Fitting a nanobody to a mixed surface on ribosomal protein eS24

A surface that mixes greasy patches with charged side chains sets a binder two problems at once. The greasy patches reward close-fitting nonpolar groups that keep water out. The charges want partners of opposite sign or hydrogen bonds, and they pay a price if they are buried without them. The site here is of this kind. It belongs to small ribosomal subunit protein eS24 from Nitrososphaerota, and it is built mostly from strands, with one short loop that presents a phenylalanine. The binder is a nanobody, a single antibody domain that reaches its target mainly through three loops, CDR1, CDR2 and CDR3. Every structure and every binding outcome described below is calculated, and none has been measured.

The target sequence is: MGIKMLEKLSESRNDVIGRSELILVADVDGGTPSRGETIKAVSELLKIDTNRLALVRIKPSFGSSKTLINVRVYDTPEALLIFEPRYRLIRQGLLEPKKEKGRAAS

The starting nanobody sequence is: QVQLQESGGGLVQAGGSLRLSCAASGRTSSIAMYGWFRQAPGKEREFVAAIIVRNGKTYDADSVKGRFAISRDNAKNTVYLQMNSLKPEDTAVYYCAAVVVRSGRGVLEVDEYWGQGTQVTVSS

Predicted structure:
């Protein structure tokens, strides 16, 4: 595992849309963790299914000695699907990419 | 918006102790984490210790584990670094840092602030 420590630094609640926004701090072996590794670690820390989590940003801090993680926790999976942009849902595997855009990378 | 002032540095013999202080002023209610870092001449700045404000948990670098301890006085907005069993290789400028999290216009903003540093010199 690349994440050795994961702690909550701050939490802000938005009751209108049923969302909490969190800033977490982590120690990481071997460079910046993948978004998948990060979401899994956050899900395990919080005991919340990934279908209620949106990973907003992963960023080095304290001169790269720590990693800050901005994550949103929705009260329901439906709220996440409504309020999060599609690109983030796709990146997290919570929404399938559109198939009609078969852009070839060549 | 946050100012950090270190104090308590100086000259000490190997095996001795020092206690550094970092006084925070300004919008200190938004500080989520404090840290101590150090930089010896010609070397990169290195992490020493951190404390998370909301739960009081602390973290130490392996190089100082068992010898240094970070703590915080909530009433005074001050963090400390107790340094025991000092070695010549602990000689460095020690910096206090703070991670600030603010909510503005529906967006969380994260900033970091640094003090000016205090010199610690450990003579053998």
């Amino acid at each position: 595992m690349g994440i050795k420590m994961l702690e909550k630094l701050s939490e802000s609640r938005n009751d209108v849309i049923g969302r909490s926004e969190l800033i977490l701090v982590a120690d990481v072996d071997g460079g910046t963790p993948s978004r998948g590794e990060t979401i899994k670690a956050v899900s395990e820390l919080l005991k919340i299914d990934t279908n209620r989590l949106a990973l907003v940003r992963i960023k080095p801090s304290f001169g790269s000695s720590k990693t800050l993680i901005n994550v949103r926790v929705y009260d329901t999976p439906e709220a996440l699907l409504i309020f999060e942009p599609r690109y983030r849902l796709i990146r997290q595997g919570l929404l399938e990419p559109k198939k009609e855009k078969g852009r070839a990378a060549s | 918006q946050v100012q950090l002032q270190e104090s308590g540095g100086g000259l000490v013999q190997a095996g001795g102790s020092l206690r550094l202080s970092c006084a925070a002023s300004g919008r200190t209610s938004s500080i989520a984490m404090y840290g101590w870092f150090r930089q010896a001449p010609g070397k990169e700045r290195e992490f020493v210790a951190a404390i998370i404000v909301r739960n009081g948990k602390t973290y130490d670098a392996d190089s100082v584990k068992g010898r240094f301890a970070i703590s915080r006085d909530n009433a005074k907005n001050t963090v400390y670094l107790q340094m025991n069993s000092l070695k010549p290789e602990d000689t460095a400028v020690y910096y206090c840092a703070a991670v600030v999290v603010r909510s503005g216009r529906g967006v969380l903003e994260v900033d970091e602030y640094w003090g000016q540093g205090t010199q610690v010199t450990v003579s053998s």

Residues are numbered sequentially along each chain. On the target, the nonpolar part of the site includes L9, I23, V25, L68 and the loop residue F62. Around them sit the acids E7 and E21 and the bases K8, R57, K59, K66 and R72. In the starting model, the binder's CDR1 places A32 against L9 and M33 against L9, V25 and F62. CDR2 brings I52, N55, K57 and Y59 to E7, with K57 forming a salt bridge, while R54 lies close to K8, a residue of like charge. CDR3 covers the rest: A97 and V99 meet F62, V101 and L108 reach I23, V110 touches I23 and L68, and E112 hydrogen-bonds to S61 and to the backbone of F62. Each round below makes one change to the best design so far, and a change is kept only if the prediction improves.

The first round takes I52W, in CDR2. Flagging I52W: probably much looser than the best design so far. I52 is a mid-sized nonpolar side chain resting against the target's E7 and L9. With tryptophan there, the model does not settle on a placement for the residue. A likely reason is size, since the indole is far bulkier than the side chain it replaces. The starting design stays in place.

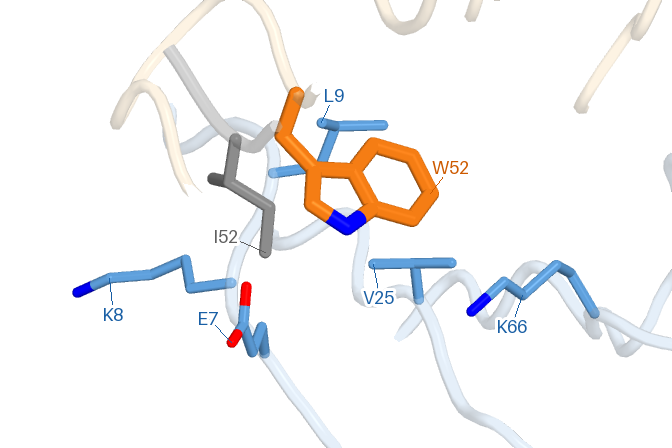
Close-up of I52W, with the old side chain in gray, the new one in orange, and target residues including E7 and L9 in blue. Only one of the repeated predictions is pictured each time, with dashes for its possible hydrogen bonds; the text follows the consensus of the predictions, so the two can differ.

The next round takes Y59F, also in CDR2. Under the Y59F variant, interaction with the target is predicted to be favoured. Y59 lies against the target's M5 and E7 and hydrogen-bonds to E7. F59 keeps both packing contacts and gives up the hydrogen bond. The contacts alone would not forecast a gain; perhaps the less polar ring suits the spot beside M5 better, while K57 still offers E7 a charged partner. Y59F is carried forward.

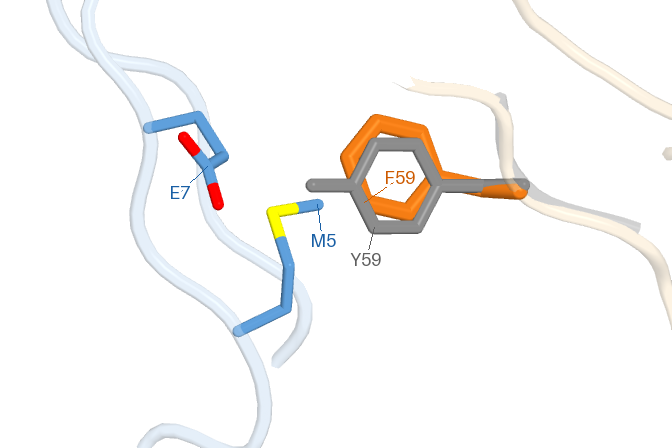
Close-up of Y59F beside target residues M5 and E7.

N55P comes next, on the same loop. N55P within the binding region of the binder is predicted to disfavor binding to the target. In the best design so far, N55 only grazes the target's E7, and P55 has no lasting contact at all. Nearby, I52 loses its packing on E7 and R54 moves away from K8. Proline is rigid and has no polar side-chain group to offer an acid, which may explain both the lost touch and the shifted neighbors. The change is dropped.

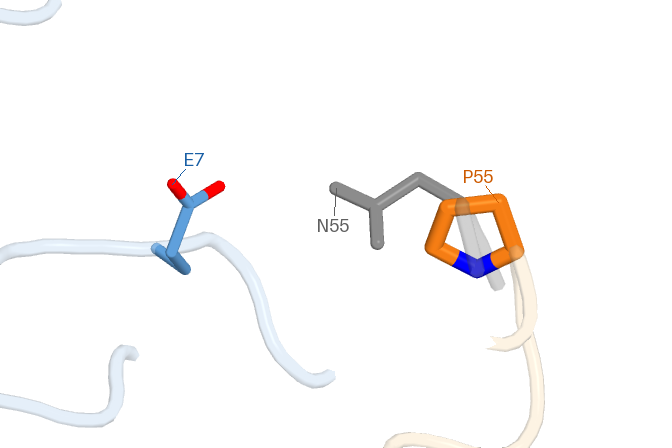
Close-up of N55P near target residue E7.

The next round turns to CDR1 with G35T. Relative to the best design so far, G35T is predicted to make the nanobody a far poorer binder of the target. G35 has no side chain and makes only slight contact with the target's F62. For T35, the model finds no dependable position. The added bulk is a plausible cause, in a place where glycine takes up almost no room. The best design so far is unchanged.

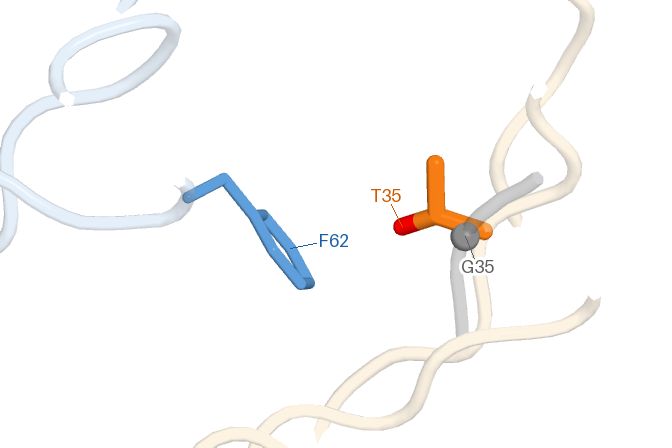
Close-up of G35T near target residue F62.

E112Y follows, near the end of CDR3. Variant E112Y: predicted affinity, a large loss. The side chain of E112 hydrogen-bonds to the target's S61 and to the backbone of F62, and it also lies against S61. Y112 is left without a reliable placement, so none of these contacts can be counted on. Tyrosine swaps a compact, charged group for a large aromatic one, which probably cannot stand in for the acid here. E112 is retained.

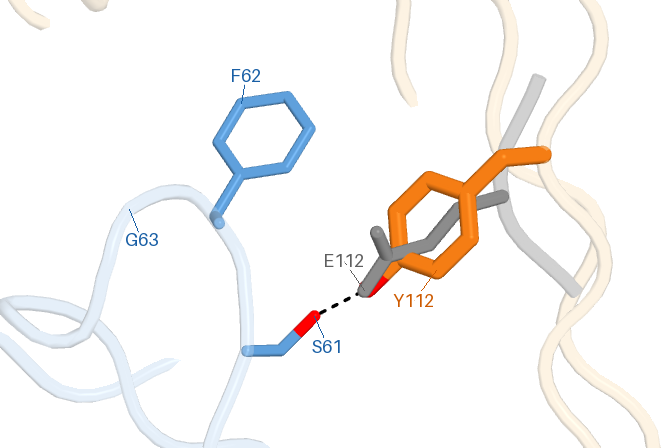
Close-up of E112Y with target residues S61, F62 and G63.

V101W moves to the middle of CDR3. Binding of the target after V101W is predicted to deteriorate badly. V101 is a small nonpolar residue against the target's S10 and I23. The model cannot place W101 with confidence. Tryptophan is nonpolar enough for I23, so the likelier difficulty is its size. The valine stays.

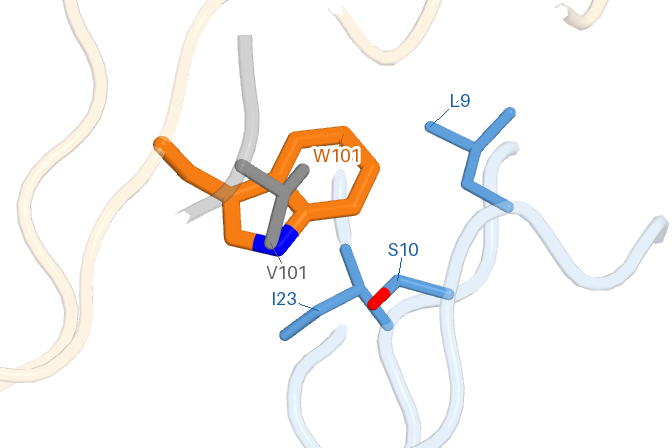
Close-up of V101W with target residues L9, S10 and I23.

V107G is next, further along CDR3. Flagging V107G: probably tighter than the best design so far. V107 has no lasting contact with the target, and G107 merely brushes E21. The larger differences are in its neighbors: the backbone of G106 now hydrogen-bonds to the target's R72, L108 packs on S12, and the backbone of L108 hydrogen-bonds to E21. F37 loses its contact with S65. Glycine is the smallest and most flexible residue, which may let this stretch of loop settle closer. V107G joins Y59F in the best design so far.

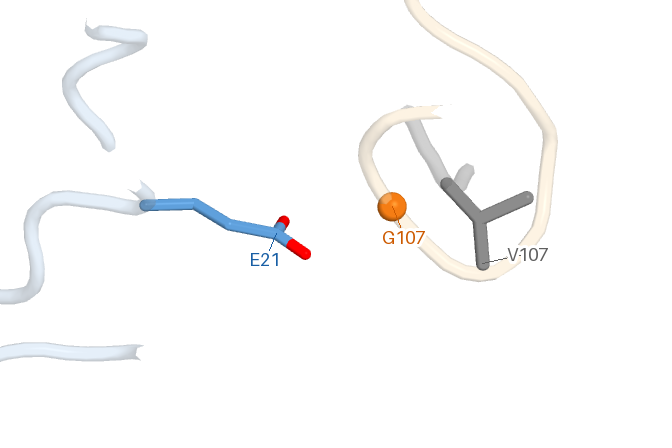
Close-up of V107G near target residue E21.

The next round returns to position 101 with V101I. Under the V101I variant, interaction with the target is predicted to be disfavoured. I101 keeps the valine's contacts with S10 and I23 and adds one with L9. Elsewhere, F37 gains S65, but F47 loses it and L108 loses S12. More local contact does not bring a better prediction here. Isoleucine is only slightly larger than valine, so the fit at this position may be tight. Valine remains.

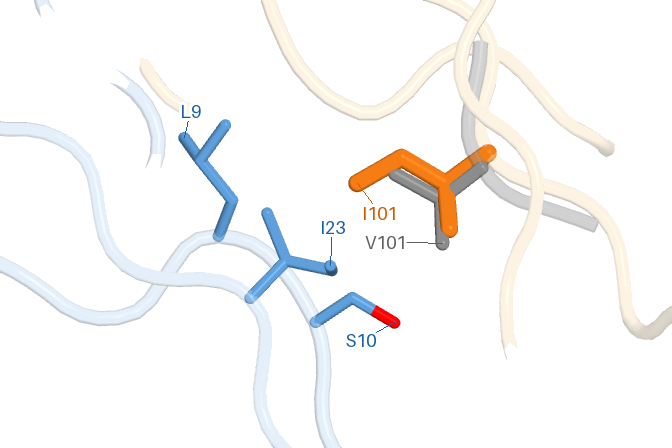
Close-up of V101I with target residues L9, S10 and I23.

L108H is the next change, two residues before V110. L108H within the binding region of the binder is predicted to disfavor binding to the target. L108 packs on the target's S12, E21 and I23, and its backbone hydrogen-bonds to E21 and N70. H108 still lies against E21 and I23 and gains a hydrogen bond to S12, but both backbone bonds are gone. The more polar ring is probably a weaker match for I23. The leucine is kept.

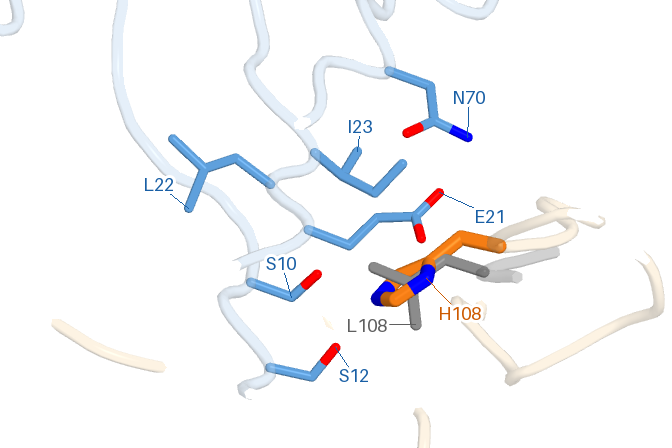
Close-up of L108H with target residues S12, E21, I23 and N70 among those drawn.

A32W goes back to CDR1. Relative to the best design so far, A32W is predicted to make the nanobody a far poorer binder of the target. A32 is a small residue against the target's L9. W32 keeps that contact and adds S10, yet R54 loses K8, V101 loses S10 and L108 loses S12. A side chain this much larger may well push neighboring parts of the interface aside. Alanine stays.

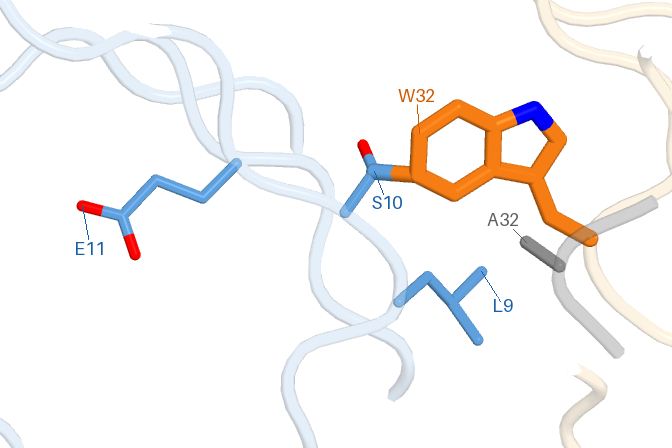
Close-up of A32W with target residues L9, S10 and E11.

V99R places a charge in CDR3. Variant V99R: predicted affinity, a large loss. V99 is a nonpolar residue lying against the target's F62. R99 gets no trustworthy placement in the model. Arginine is both long and charged, and either property could count against it where a small greasy side chain met an aromatic ring. The best design so far is unchanged.

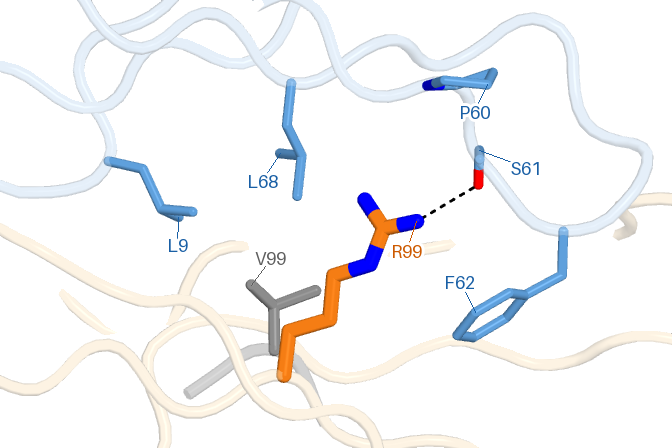
Close-up of V99R with target residues F62 and L68 among those drawn.

M33Y addresses the neighbor of A32. Binding of the target after M33Y is predicted to deteriorate badly. M33 touches three nonpolar target residues, L9, V25 and F62. Y33 has no settled position in the model. Methionine is flexible and nonpolar, whereas tyrosine is stiffer, broader and carries a hydroxyl group, so it is probably a poor substitute in this greasy spot. M33 is retained.

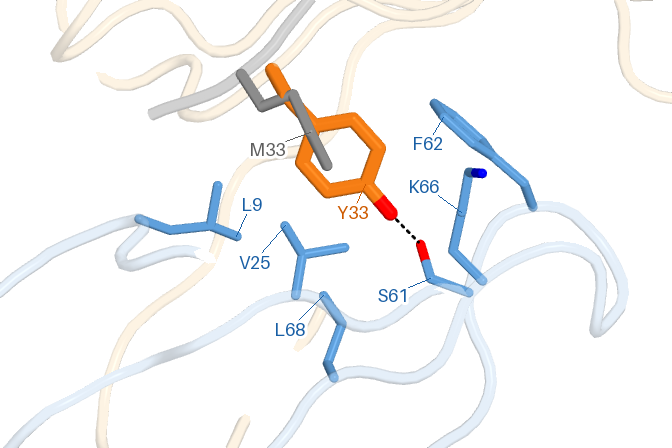
Close-up of M33Y with target residues L9, V25 and F62 among those drawn.

Y34L changes the next residue along. Flagging Y34L: probably indistinguishable from the best design so far. Y34 only skims the target's F62, and L34 does the same. Some neighbors gain contacts, with F37 reaching S65 and both F47 and A50 reaching F62, but the prediction does not rise with them. The contacts do not show why. With no improvement, the change is not carried forward.

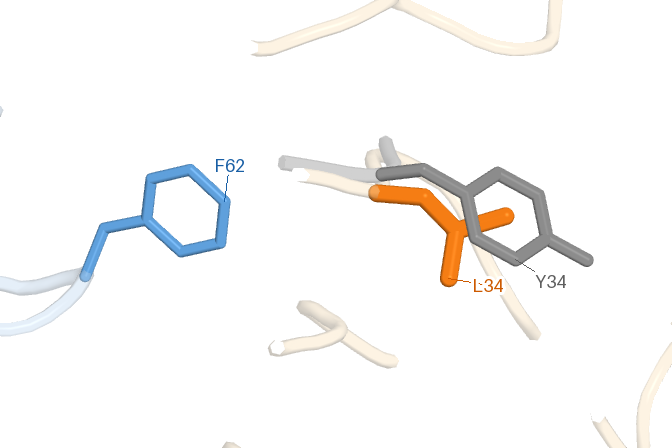
Close-up of Y34L near target residue F62.

G107A revisits the glycine in CDR3. Under the G107A variant, interaction with the target is predicted to be disfavoured. A107 still grazes E21 and now touches R72 lightly too, while R54 is no longer in its like-charge approach to K8. Neither difference accounts for a loss. Alanine is slightly larger and less flexible than glycine, which may be enough to matter in this loop. Glycine stays.

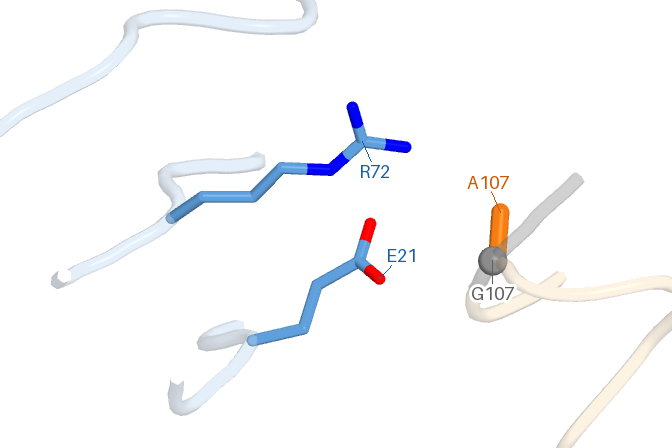
Close-up of G107A with target residues E21 and R72.

L108G removes the side chain at 108. L108G within the binding region of the binder is predicted to disfavor binding to the target. The packing on S12, E21 and I23 disappears, as do the backbone hydrogen bonds to E21 and N70. In exchange, the backbone of G108 hydrogen-bonds to the target's R57. With no side chain, glycine has nothing nonpolar to set against I23, a likely part of the cost. Leucine stays.

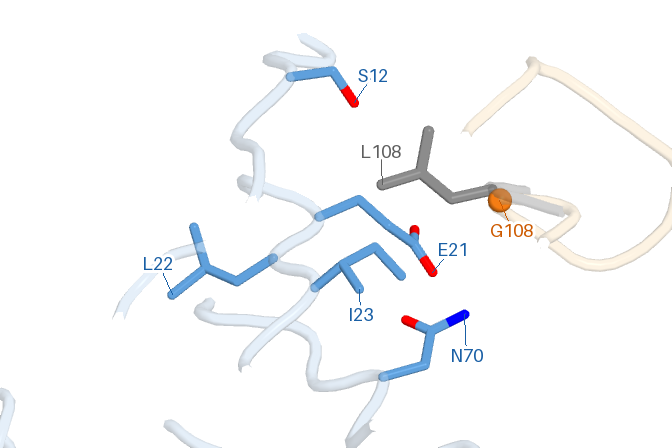
Close-up of L108G with target residues S12, E21, I23 and N70 among those drawn.

L108Y tries a large aromatic residue at the same place. Relative to the best design so far, L108Y is predicted to make the nanobody a far poorer binder of the target. Y108 packs on E21 and I23, hydrogen-bonds to S12, and makes a backbone hydrogen bond to R57. It loses the backbone bonds to E21 and N70, and nearby V101 leaves S10 and V110 leaves I23. Tyrosine's greater bulk may be what disturbs those neighbors. Leucine stays again.

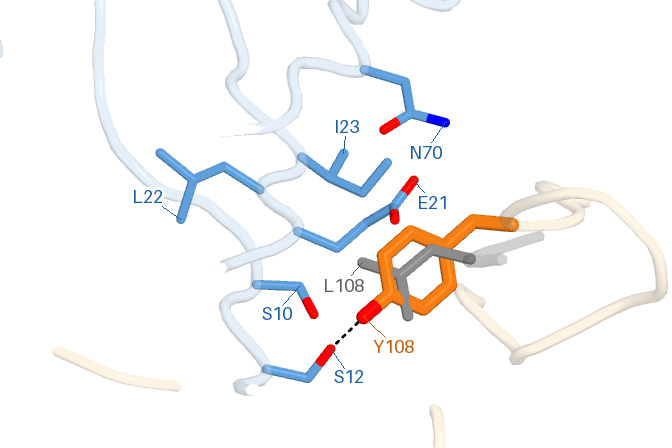
Close-up of L108Y with target residues S12, E21, I23 and N70 among those drawn.

V110W takes up that neighboring valine. Variant V110W: predicted affinity, a gain. V110 packs on the target's I23 and L68. W110 keeps both, extends to R57 and K59, and hydrogen-bonds to S61. Elsewhere, F37 meets S65 and W114 meets G63. A broad aromatic side chain can cover nonpolar residues and also lie against long basic ones, which probably suits this mixed patch. V110W is carried forward with Y59F and V107G.

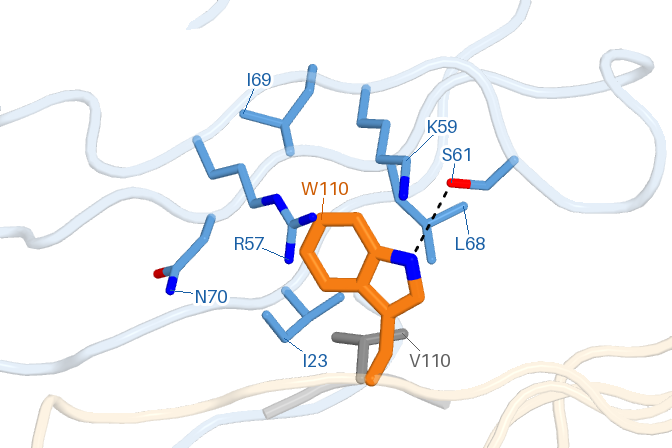
Close-up of V110W with target residues R57, K59, S61 and L68 among those drawn.

G106P alters the residue before G107. Binding of the target after G106P is predicted to remain comparable. The backbone of G106 hydrogen-bonds to the target's R72. P106 loses that bond and makes only light contact with R19 and R72. The hydrogen bond may therefore contribute little, or the new touches may offset its loss. The change is not adopted.

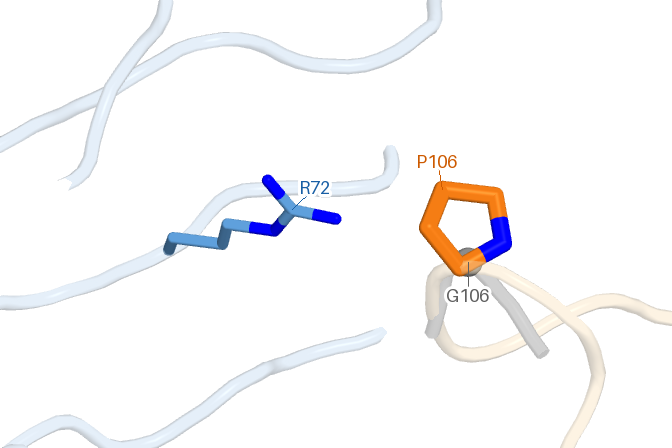
Close-up of G106P near target residue R72.

R54K exchanges one basic residue for another in CDR2. Flagging R54K: probably indistinguishable from the best design so far. R54 lies against the target's K8 and L9. K54 gives up both and forms a salt bridge with E11. The positive charge is kept and finds an acidic partner, but this may only balance the lost packing. R54 remains.

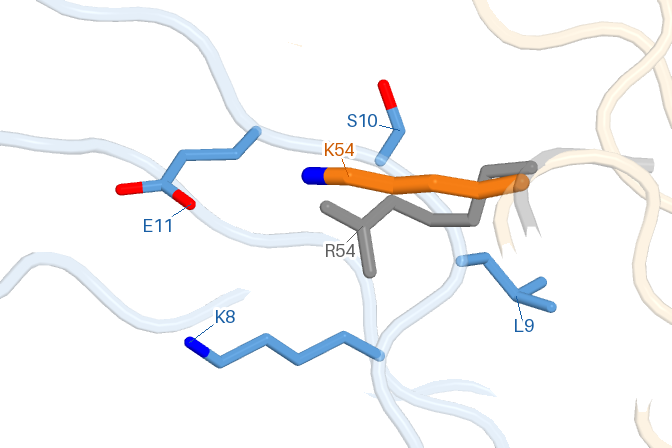
Close-up of R54K with target residues K8, L9 and E11 among those drawn.

The overall best design is therefore the starting nanobody with Y59F, V107G and V110W, and it is predicted to bind far better than the start. Its modelled interface is a confident one.

The final nanobody sequence is: QVQLQESGGGLVQAGGSLRLSCAASGRTSSIAMYGWFRQAPGKEREFVAAIIVRNGKTFDADSVKGRFAISRDNAKNTVYLQMNSLKPEDTAVYYCAAVVVRSGRGGLEWDEYWGQGTQVTVSS

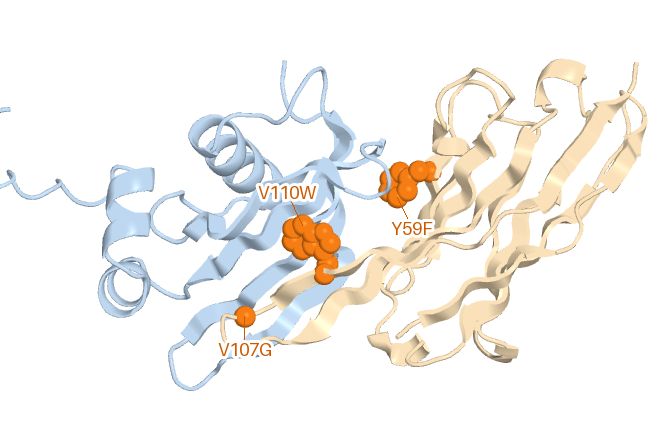
The whole final complex, with the target in pale blue, the binder in pale orange, and the side chains that differ from the start as orange spheres.

What the predictions favor for this target is a close nonpolar fit, with polar groups at a few chosen points. Toward L9, V25 and F62, they favor small or flexible nonpolar side chains: alanine at 32, methionine at 33 and valine at 99, with glycine left at 35. Toward S10 and I23, valine at 101 is preferred to both a slightly larger and a much larger residue. At 108, leucine is preferred to histidine, glycine and tyrosine, and all three replacements lose its backbone hydrogen bonds to E21 and N70.

Size is welcome at one tested place. Tryptophan at 110 is predicted to help, beside I23, R57, K59, S61 and L68, whereas tryptophan at 32, 52 or 101 is predicted to do serious harm. A large aromatic residue is thus a matter of position rather than a general remedy. Position 107 asks for the opposite: glycine is favored over both valine and alanine, though it hardly touches the target itself.

Among the polar positions, the predictions favor keeping glutamate at 112 for S61 and the backbone of F62. Near E7, they favor phenylalanine over tyrosine at 59 and asparagine over proline at 55. K57 keeps its salt bridge with E7 throughout the final model, but no replacement was tried there, so its importance is only inferred. Positions 34, 54 and 106 each tolerate the one replacement tried, with little predicted difference. The things to avoid are bulk where the fit is already close, charge set against F62, and the assumption that more contacts must mean stronger binding.